# Side-chain swaps in an antibody against MqsR

An arginine directly follows two aspartates in a loop of the motility quorum-sensing regulator MqsR from Myxococcota, placing opposite charges side by side. The binder facing this target is an antibody Fv with chains VH and VL, each numbered sequentially. Everything said here about binding, structures and outcomes alike, is computed rather than measured.

Target: MEKRTPTYDLEGFRQEFCSAKALRMTRTAQDTGLQLGLTLQDVVQVVQSMKRAHFSKSMTSHANHRIWQDVYHVPWGSVLLYVKLTVDDRGRLILSMKEK

Starting design: VH: QVQLLESGGKLVKPGGSLRLSCAASGFTFSYYEMIWIRQAPGKGLEWISYINRSGSKTIYADSLMGRFTISRDNAKNSLYLQMNSLRTEDTAVYYCARDDGYDDEEIKVYTYIDHWGQGTLVTVSS VL: DIVMTQSPLSLPVTPGEPASISCRSSQSSLERKSAIYVEWYLQKPGQSPQLLIYLAEILFSGVPDRFSGSGSGTDFTLKISRVEAEDAGVYYCMQRVEYPLTFGGGTKVEIK

Here is the predicted structure of the unmutated complex.
Amino acid sequence: MEKRTPTYDLEGFRQEFCSAKALRMTRTAQDTGLQLGLTLQDVVQVVQSMKRAHFSKSMTSHANHRIWQDVYHVPWGSVLLYVKLTVDDRGRLILSMKEK
Amino acid sequence: QVQLLESGGKLVKPGGSLRLSCAASGFTFSYYEMIWIRQAPGKGLEWISYINRSGSKTIYADSLMGRFTISRDNAKNSLYLQMNSLRTEDTAVYYCARDDGYDDEEIKVYTYIDHWGQGTLVTVSS
Amino acid sequence: DIVMTQSPLSLPVTPGEPASISCRSSQSSLERKSAIYVEWYLQKPGQSPQLLIYLAEILFSGVPDRFSGSGSGTDFTLKISRVEAEDAGVYYCMQRVEYPLTFGGGTKVEIK
């Protein structure tokens, strides 16, 4: 399922992911950061730069139809990042990221 | 308060069998992957086995040569290690530990060992 | 299997002085799979190991900020800016690139 409105409060993610030690990233996000030469602090700055205008869509997880995933297209230097904000089954905030 | 308490370590003869238990409390056991790690006296740490949250996937160190079986009972908040055909080189303190992370077939969050039990000593000697 | 090689094996340190521990992975960096998937553990005398650092550089909750981690690829470092008496013990690095998970041989930090 897809919708045009965010499921999650972006400011909540920016407040949570305010330092490298606070990040909870998928392995995809870790690998993307390594491929692009981003430090963990750079990833924090990607999150801090996110705006509602970057929002693309919200969609349900294939693995669990009750969990929504918010997709943002975030400019970063010369690339466009596909950033996914979601939660695990305990409600903990998760960041995923790849190059679009 | 998160607690992991191993039990069942004792003196056994080579070729014998022993079952270790790890009792979990203070957290939702079924949310965590579990591992066994051992430490021979005066030696370093050796990872020996892994089990996922449901118990459907297990991984073992090759050095065990199929002699050990990890299992869990989520209803009893318990982790187990069945050890068979014990050898003197299996003499060690055995730790249970929990891995914190998340894996739902679509996304995988990085895991790390955030709590260790106190350990239980297994001595294999004639 | 990935071999983690620690140095030094023993590190006597004066209280208040810095300490540095190295860990090197045998994993080739050809695919960059071991680039940051390293953890550091401390085993104090008579105790179970405890997590200090994961993802090479992230301090685990409750770990004092005098500890820091760095590195990528095959070379990793744990630093203590000002060693305290409670920091004595054996430090282990561990790789989480692939199973089997493997630990370094340990570095015994002793307070002089």
């Amino acid at each position: 399922m897809e919708k045009r409105t965010p499921t999650y409060d972006l400011e909540g993610f920016r407040q949570e992911f305010c330092s490298a030690k606070a990040l909870r990233m998928t392995r995809t996000a870790q690998d993307t950061g390594l491929q692009l030469g981003l430090t963990l602090q750079d990833v924090v700055q990607v999150v801090q730069s996110m705006k509602r205008a970057h929002f693309s869509k919200s969609m349900t997880s294939h693995a669990n139809h009750r969990i929504w995933q918010d997709v943002y297209h975030v400019p970063w230097g010369s690339v466009l990042l596909y950033v996914k904000l979601t939660v695990d089954d305990r409600g903990r905030l998760i960041l995923s990221m790849k190059e679009k | 308060q998160v607690q992991l308490l191993e039990s069942g370590g004792k003196l056994v003869k080579p070729g014998g069998s022993l079952r270790l238990s790890c009792a979990a409390s203070g957290f939702t056991f079924s949310y965590y992957e579990m591992i066994w790690i051992r430490q021979a006296p005066g030696k370093g740490l050796e990872w020996i086995s892994y089990i996922n949250r449901s118990g459907s996937k297990t991984i073992y160190a090759d050095s065990l040569m199929g002699r050990f079986t990890i299992s869990r009972d989520n209803a009893k908040n318990s982790l187990y290690l069945q050890m068979n055909s014990l050898r003197t080189e299996d003499t060690a303190v055995y730790y249970c530990a929990r891995d914190d992370g998340y894996d739902d077939e679509e996304i995988k969050v990085y895991t790390y060992i955030d709590h260790w039990g106190q350990g239980t000593l297994v001595t294999v000697s004639s | 299997d990935i071999v983690m090689t620690q140095s030094p094996l023993s590190l006597p340190v004066t209280p208040g002085e810095p300490a540095s521990i190295s860990c090197r992975s045998s994993q080739s960096s050809l695919e960059r799979k071991s680039a940051i998937y390293v953890e550091w553990y401390l085993q104090k005398p008579g105790q179970s190991p405890q997590l200090l650092i994961y993802l090479a550089e992230i301090l685990f909750s409750g770990v004092p900020d005098r500890f820091s981690g760095s590195g990528s690829g095959t070379d990793f470092t744990l630093k203590i800016s000002r060693v305290e008496a409670e920091d004595a013990g054996v430090y282990y690095c561990m790789q989480r690139v692939e199973y089997p998970l493997t630990f370094g041989g340990g570095t015994k930090v002793e307070i002089k």

Each trial is compared with the current lead, initially the starting design.

## VH K to V at position 108

VH K108, in CDR-H3, forms a backbone-to-backbone hydrogen bond with target R27. What does valine do here?

The swap is predicted to be tolerated, with no clear change, and is not kept. The bond persists, presumably because it needs no lysine side chain.

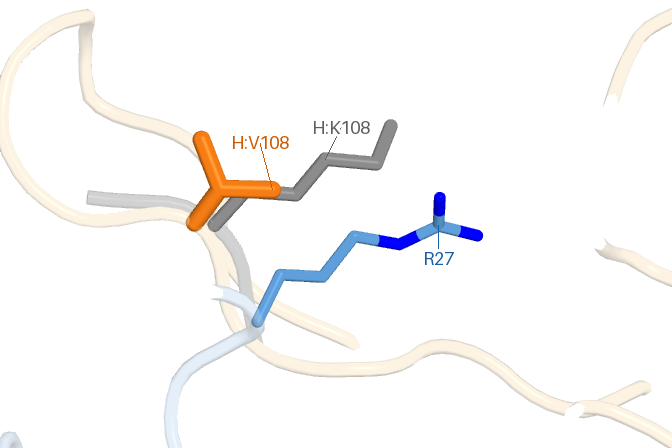
VH K to V at position 108, with the old side chain gray, the new one orange and target R27 blue. Here and below, any dashes link polar atoms that lie close in one sampled model; some don't hold up in repeat predictions, and the text doesn't count them.

## VL I to T at position 58

VL I58, in CDR-L2, rests against target A20, K21 and L40. How does threonine compare?

The variant is far less likely to bind, by the model, and has no reliable placement. Smaller, polar threonine probably covers this nonpolar surface poorly.

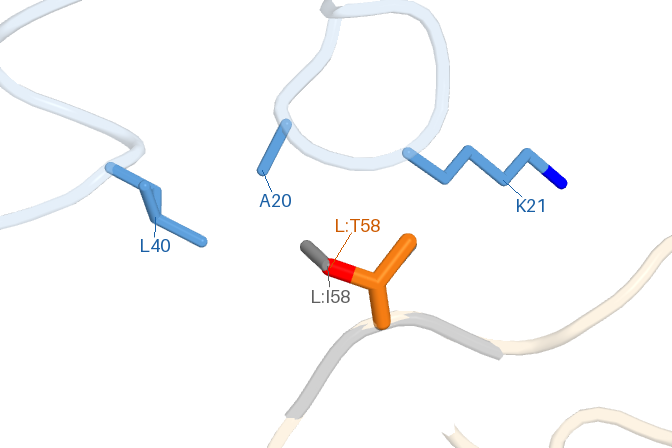
VL I to T at position 58, overlaid on the earlier pose by target A20, K21 and L40.

## VH Y to R at position 31

VH Y31, in CDR-H1, lies against target R90. What if it becomes arginine?

The predicted effect is negative. The complex becomes uncertain, perhaps because two positive charges now meet.

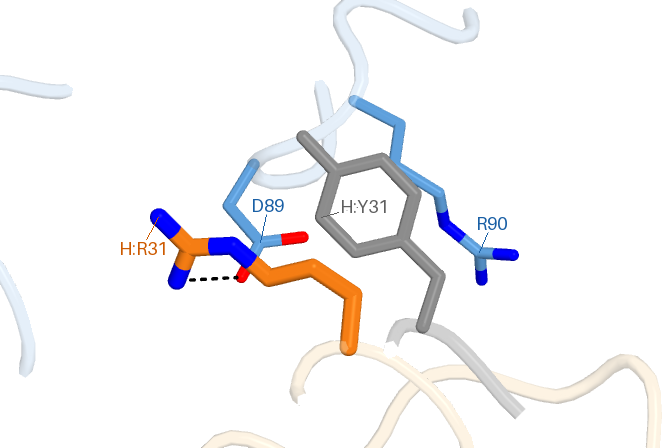
VH Y to R at position 31, near target D89 and R90.

## VH K to Y at position 108

What happens when tyrosine replaces VH K108, the backbone partner of target R27?

A weaker binder is expected. No dependable arrangement emerges; a position that accepts lysine or valine may lack room for a ring.

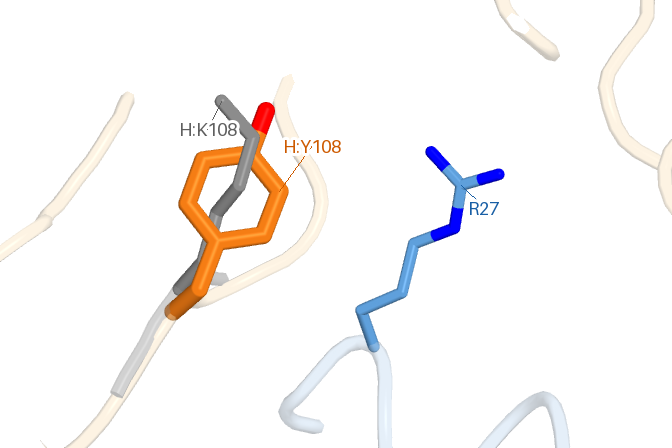
VH K to Y at position 108, beside target R27.

## VH D to Y at position 100

VH D100, in CDR-H3, forms salt bridges with target R90 and R92. How does tyrosine fare?

It is predicted to be severely damaging. The model cannot place the antibody confidently, probably because both arginines lose their negative partner.

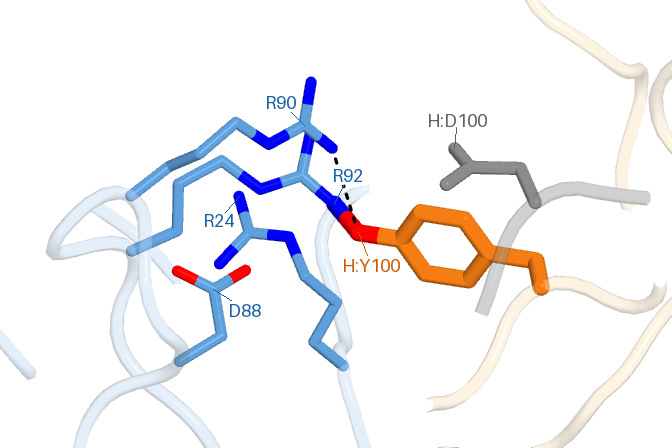
VH D to Y at position 100, with target R24, D88, R90 and R92.

## VL I to F at position 36

VL I36, in CDR-L1, sits against target L34 on a helix. What does phenylalanine bring?

By the model, binding becomes much less likely. No trustworthy structure results, so contacts cannot explain why this nonpolar replacement fares badly.

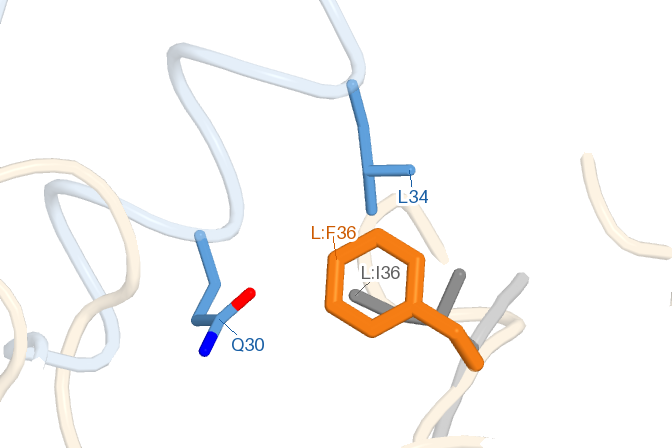
VL I to F at position 36, overlaid on the earlier pose by target Q30 and L34.

## VL R to Y at position 32

VL R32, in CDR-L1, only grazes target L34. What follows a swap to tyrosine?

The predicted effect is strongly negative. The binding geometry is unresolved, and the faint original contact does not explain the loss.

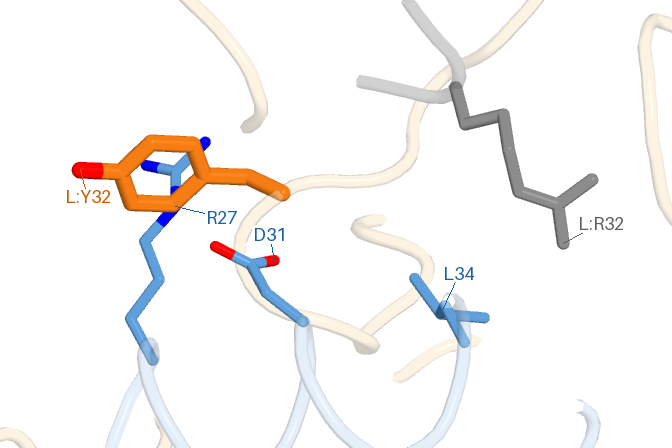
VL R to Y at position 32, overlaid on the earlier pose by target R27, D31 and L34.

## VH R to G at position 53

VH R53, in CDR-H2, makes a salt bridge with target D89. What if glycine takes over?

The variant is expected to be a much weaker binder. It lacks a convincing placement, plausibly because glycine removes the charge pair and loosens the loop.

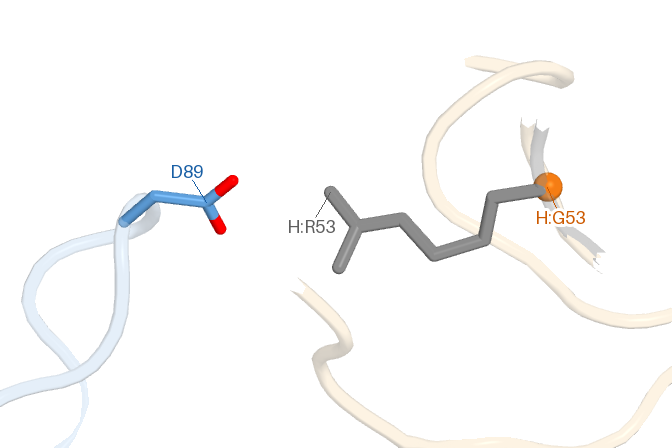
VH R to G at position 53, overlaid on the earlier pose by target D89.

## VH R to Y at position 53

How does tyrosine compare with VH R53 opposite target D89?

This swap is predicted to be highly damaging. The complex is again uncertain. Losses with both tiny and large neutral residues suggest that the charge matters.

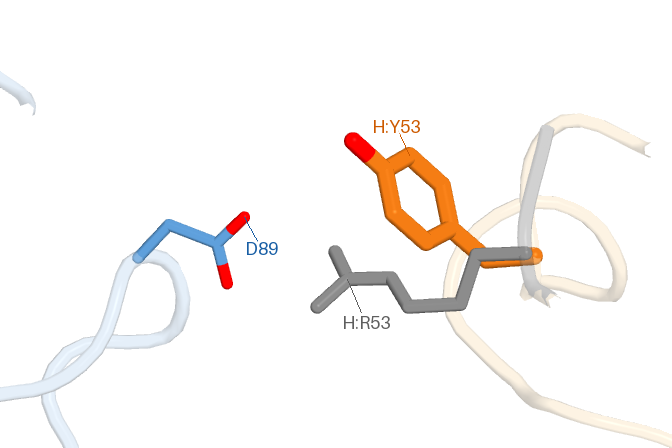
VH R to Y at position 53, overlaid on the earlier pose by target D89.

## VL I to W at position 36

What does tryptophan do in place of VL I36, against target L34?

The design is far more likely to bind, by the model, and becomes the current lead. VL W36 spans target Q30, G33, L34, T39 and L40. Target Q30 also gains packing from VH Y110 and a hydrogen bond from VL Y37, while losing VL L55. Given phenylalanine's result, the benefit probably reflects the double ring's particular reach and shape.

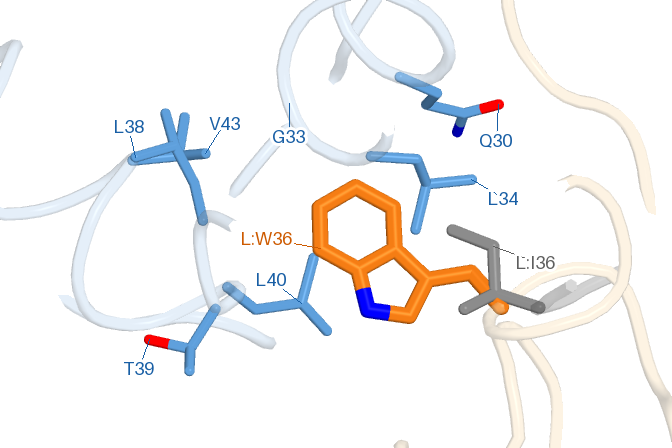
VL I to W at position 36, with target Q30, G33, L34, T39 and L40.

## VH Y to H at position 110

VH Y110, in CDR-H3, leans on target Q30 and shares a backbone hydrogen bond with target M25. What changes with histidine?

The model makes binding less likely. Histidine merely brushes Q30 and the backbone bond disappears; the smaller ring may support the loop less well.

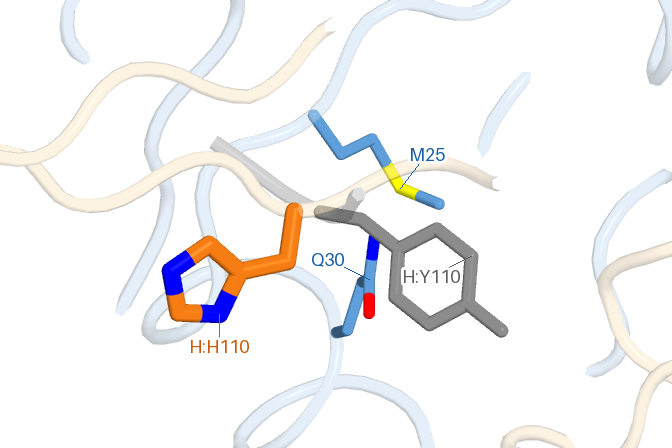
VH Y to H at position 110, near target M25 and Q30.

## VH Y to D at position 31

VH Y31 rests on target R90. How does aspartate fare there?

A far weaker binder is expected. Despite the complementary charge, no reliable complex emerges. With either charge unfavorable, the ring's flat surface seems to be what suits R90.

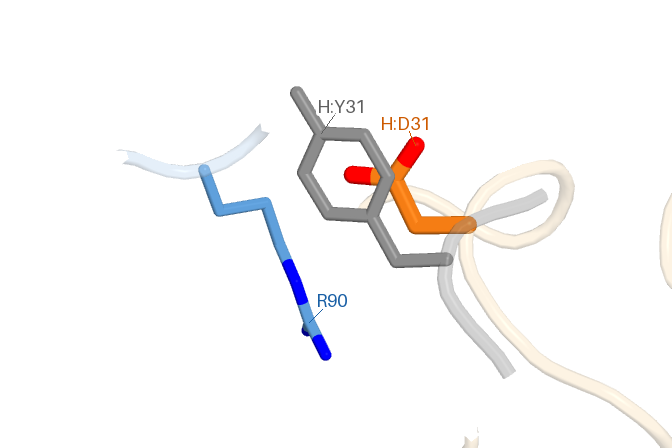
VH Y to D at position 31, beside target R90.

## VL Y to W at position 54

Framework residue VL Y54 scarcely reaches target K21. What if it becomes tryptophan?

The predicted effect is sharply negative. The antibody's placement becomes doubtful, for reasons that this marginal contact does not reveal.

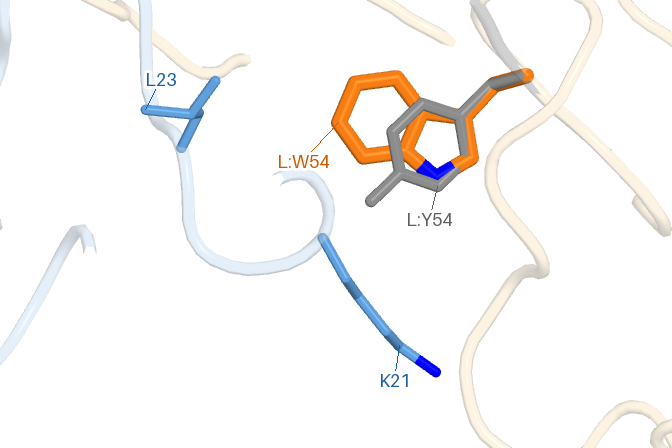
VL Y to W at position 54, overlaid on the earlier pose by target K21 and L23.

## VL Y to I at position 37

VL Y37, in CDR-L1, hydrogen-bonds to target R27, Q30 and D31 and also contacts L34. How does isoleucine compare?

It is predicted to be damaging. Isoleucine only skims R27 and Q30, and neighboring contacts shift, with VL W36 losing target L34. The missing hydroxyl and ring are the likely cause.

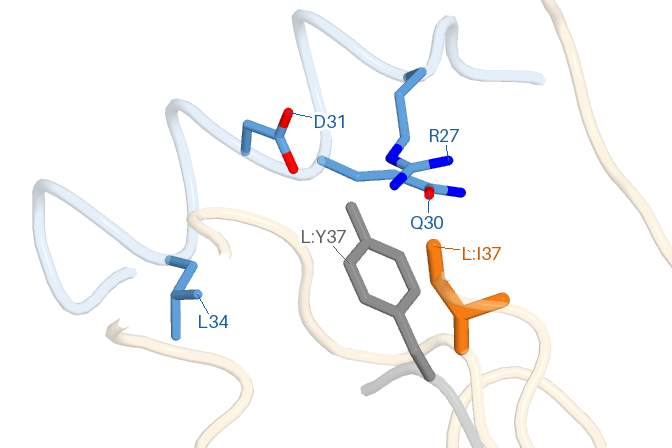
VL Y to I at position 37, with target R27, Q30, D31 and L34.

## VL E to Y at position 57

VL E57, in CDR-L2, lies against target L40. What does tyrosine do here?

The variant is expected to be a stronger binder and becomes the current lead. Tyrosine still contacts L40, and its ring may suit leucine better than a charge does. Elsewhere, VH V109 gains target M25 and T26, VH Y110 trades target M25 and Q30 for R27, and VL Y37 loses its hydrogen bond to target Q30, leaving the cause uncertain.

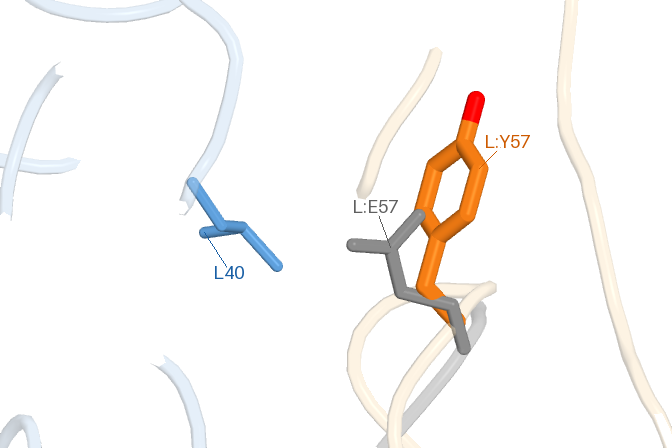
VL E to Y at position 57, beside target L40.

## VL S to T at position 61

VL S61, in CDR-L2, lightly touches target K21. What follows a swap to threonine?

Binding is less likely, by the model. Threonine makes the same glancing contact, which leaves the result unexplained.

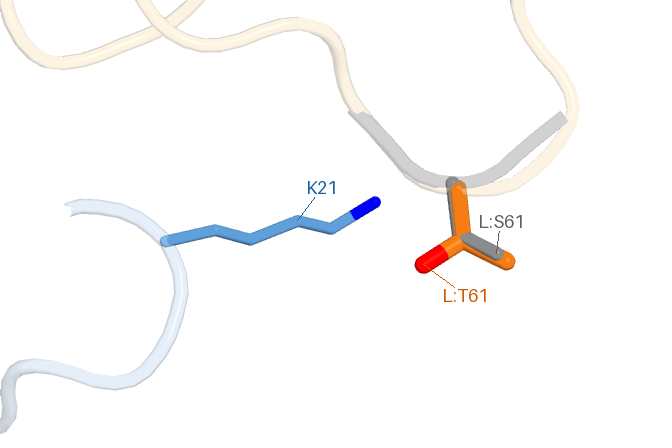
VL S to T at position 61, near target K21.

## VL Y to L at position 57

VL Y57 now meets target L40. How does leucine fare instead?

The swap is predicted to be very damaging. Leucine still meets L40, and VH Y102 gains contact with target D89, so contacts offer little explanation. Nonpolar character alone seems insufficient here.

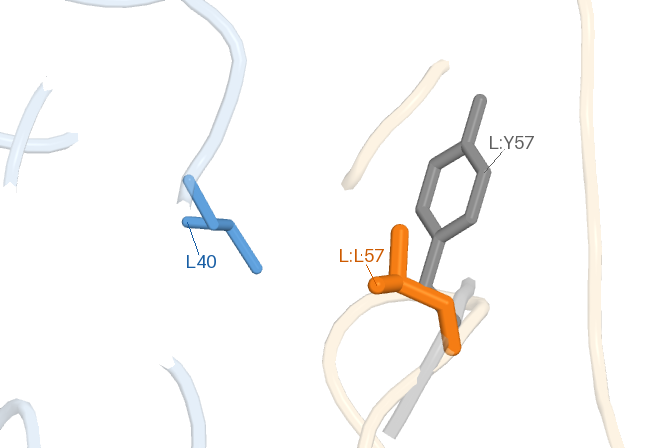
VL Y to L at position 57, beside target L40.

## VH I to N at position 107

VH I107, in CDR-H3, nestles against target T26 and I94. What changes with asparagine?

The swap is predicted to be advantageous and is carried forward. Asparagine keeps T26 and hydrogen-bonds to target Q69 and K84, while VH Y102 picks up target D89 and I94. The amide probably satisfies polar strand residues that isoleucine cannot.

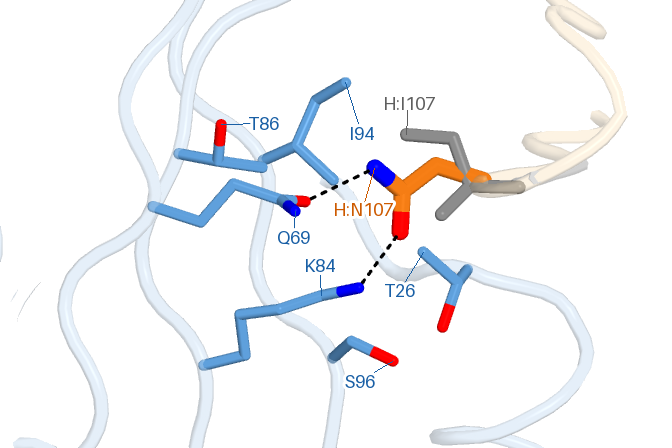
VH I to N at position 107, with target T26, Q69, K84 and I94.

## The resulting design

The best design combines VL I to W at position 36, VL E to Y at position 57 and VH I to N at position 107. It is expected to be a much stronger binder than the start, and its interface is predicted with confidence.

Final design: VH: QVQLLESGGKLVKPGGSLRLSCAASGFTFSYYEMIWIRQAPGKGLEWISYINRSGSKTIYADSLMGRFTISRDNAKNSLYLQMNSLRTEDTAVYYCARDDGYDDEENKVYTYIDHWGQGTLVTVSS VL: DIVMTQSPLSLPVTPGEPASISCRSSQSSLERKSAWYVEWYLQKPGQSPQLLIYLAYILFSGVPDRFSGSGSGTDFTLKISRVEAEDAGVYYCMQRVEYPLTFGGGTKVEIK

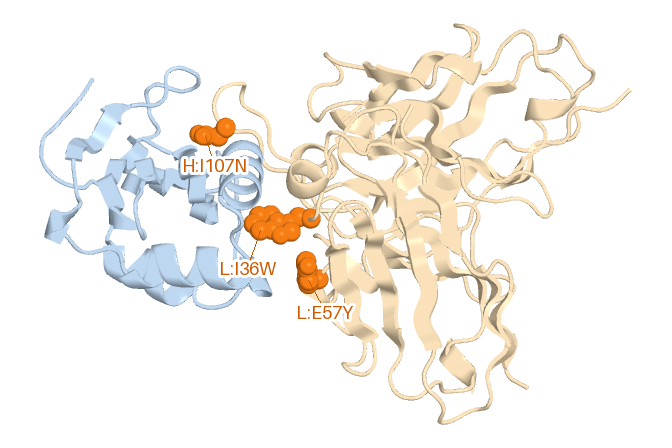
The whole final complex, with the target pale blue, the binder pale orange and changed side chains as orange spheres.

## What does MqsR want from a binder?

At the target's charged loop, the predictions favor matched charges and a ring: VH R53 for D89, VH D100 for R90 and nearby R92, and VH Y31 against R90. Toward target Q69 and K84, they favor an amide at VH 107. VH 108 holds target R27 through its backbone and accepts lysine or valine.

Along the target's helices, they favor tryptophan at VL 36, a hydrogen-bonding tyrosine at VL 37, and tyrosine at VL 57 with nonpolar isoleucine at VL 58 over target L40.

They disfavor removing the salt bridges, putting a charge at VH 31, shrinking VH Y110 or making VL 58 small and polar. New rings at VH 108, VL 32 and VL 54 also fare poorly. Even close chemical relatives deserve caution, since phenylalanine at VL 36 and threonine at VL 61 are both predicted to weaken binding.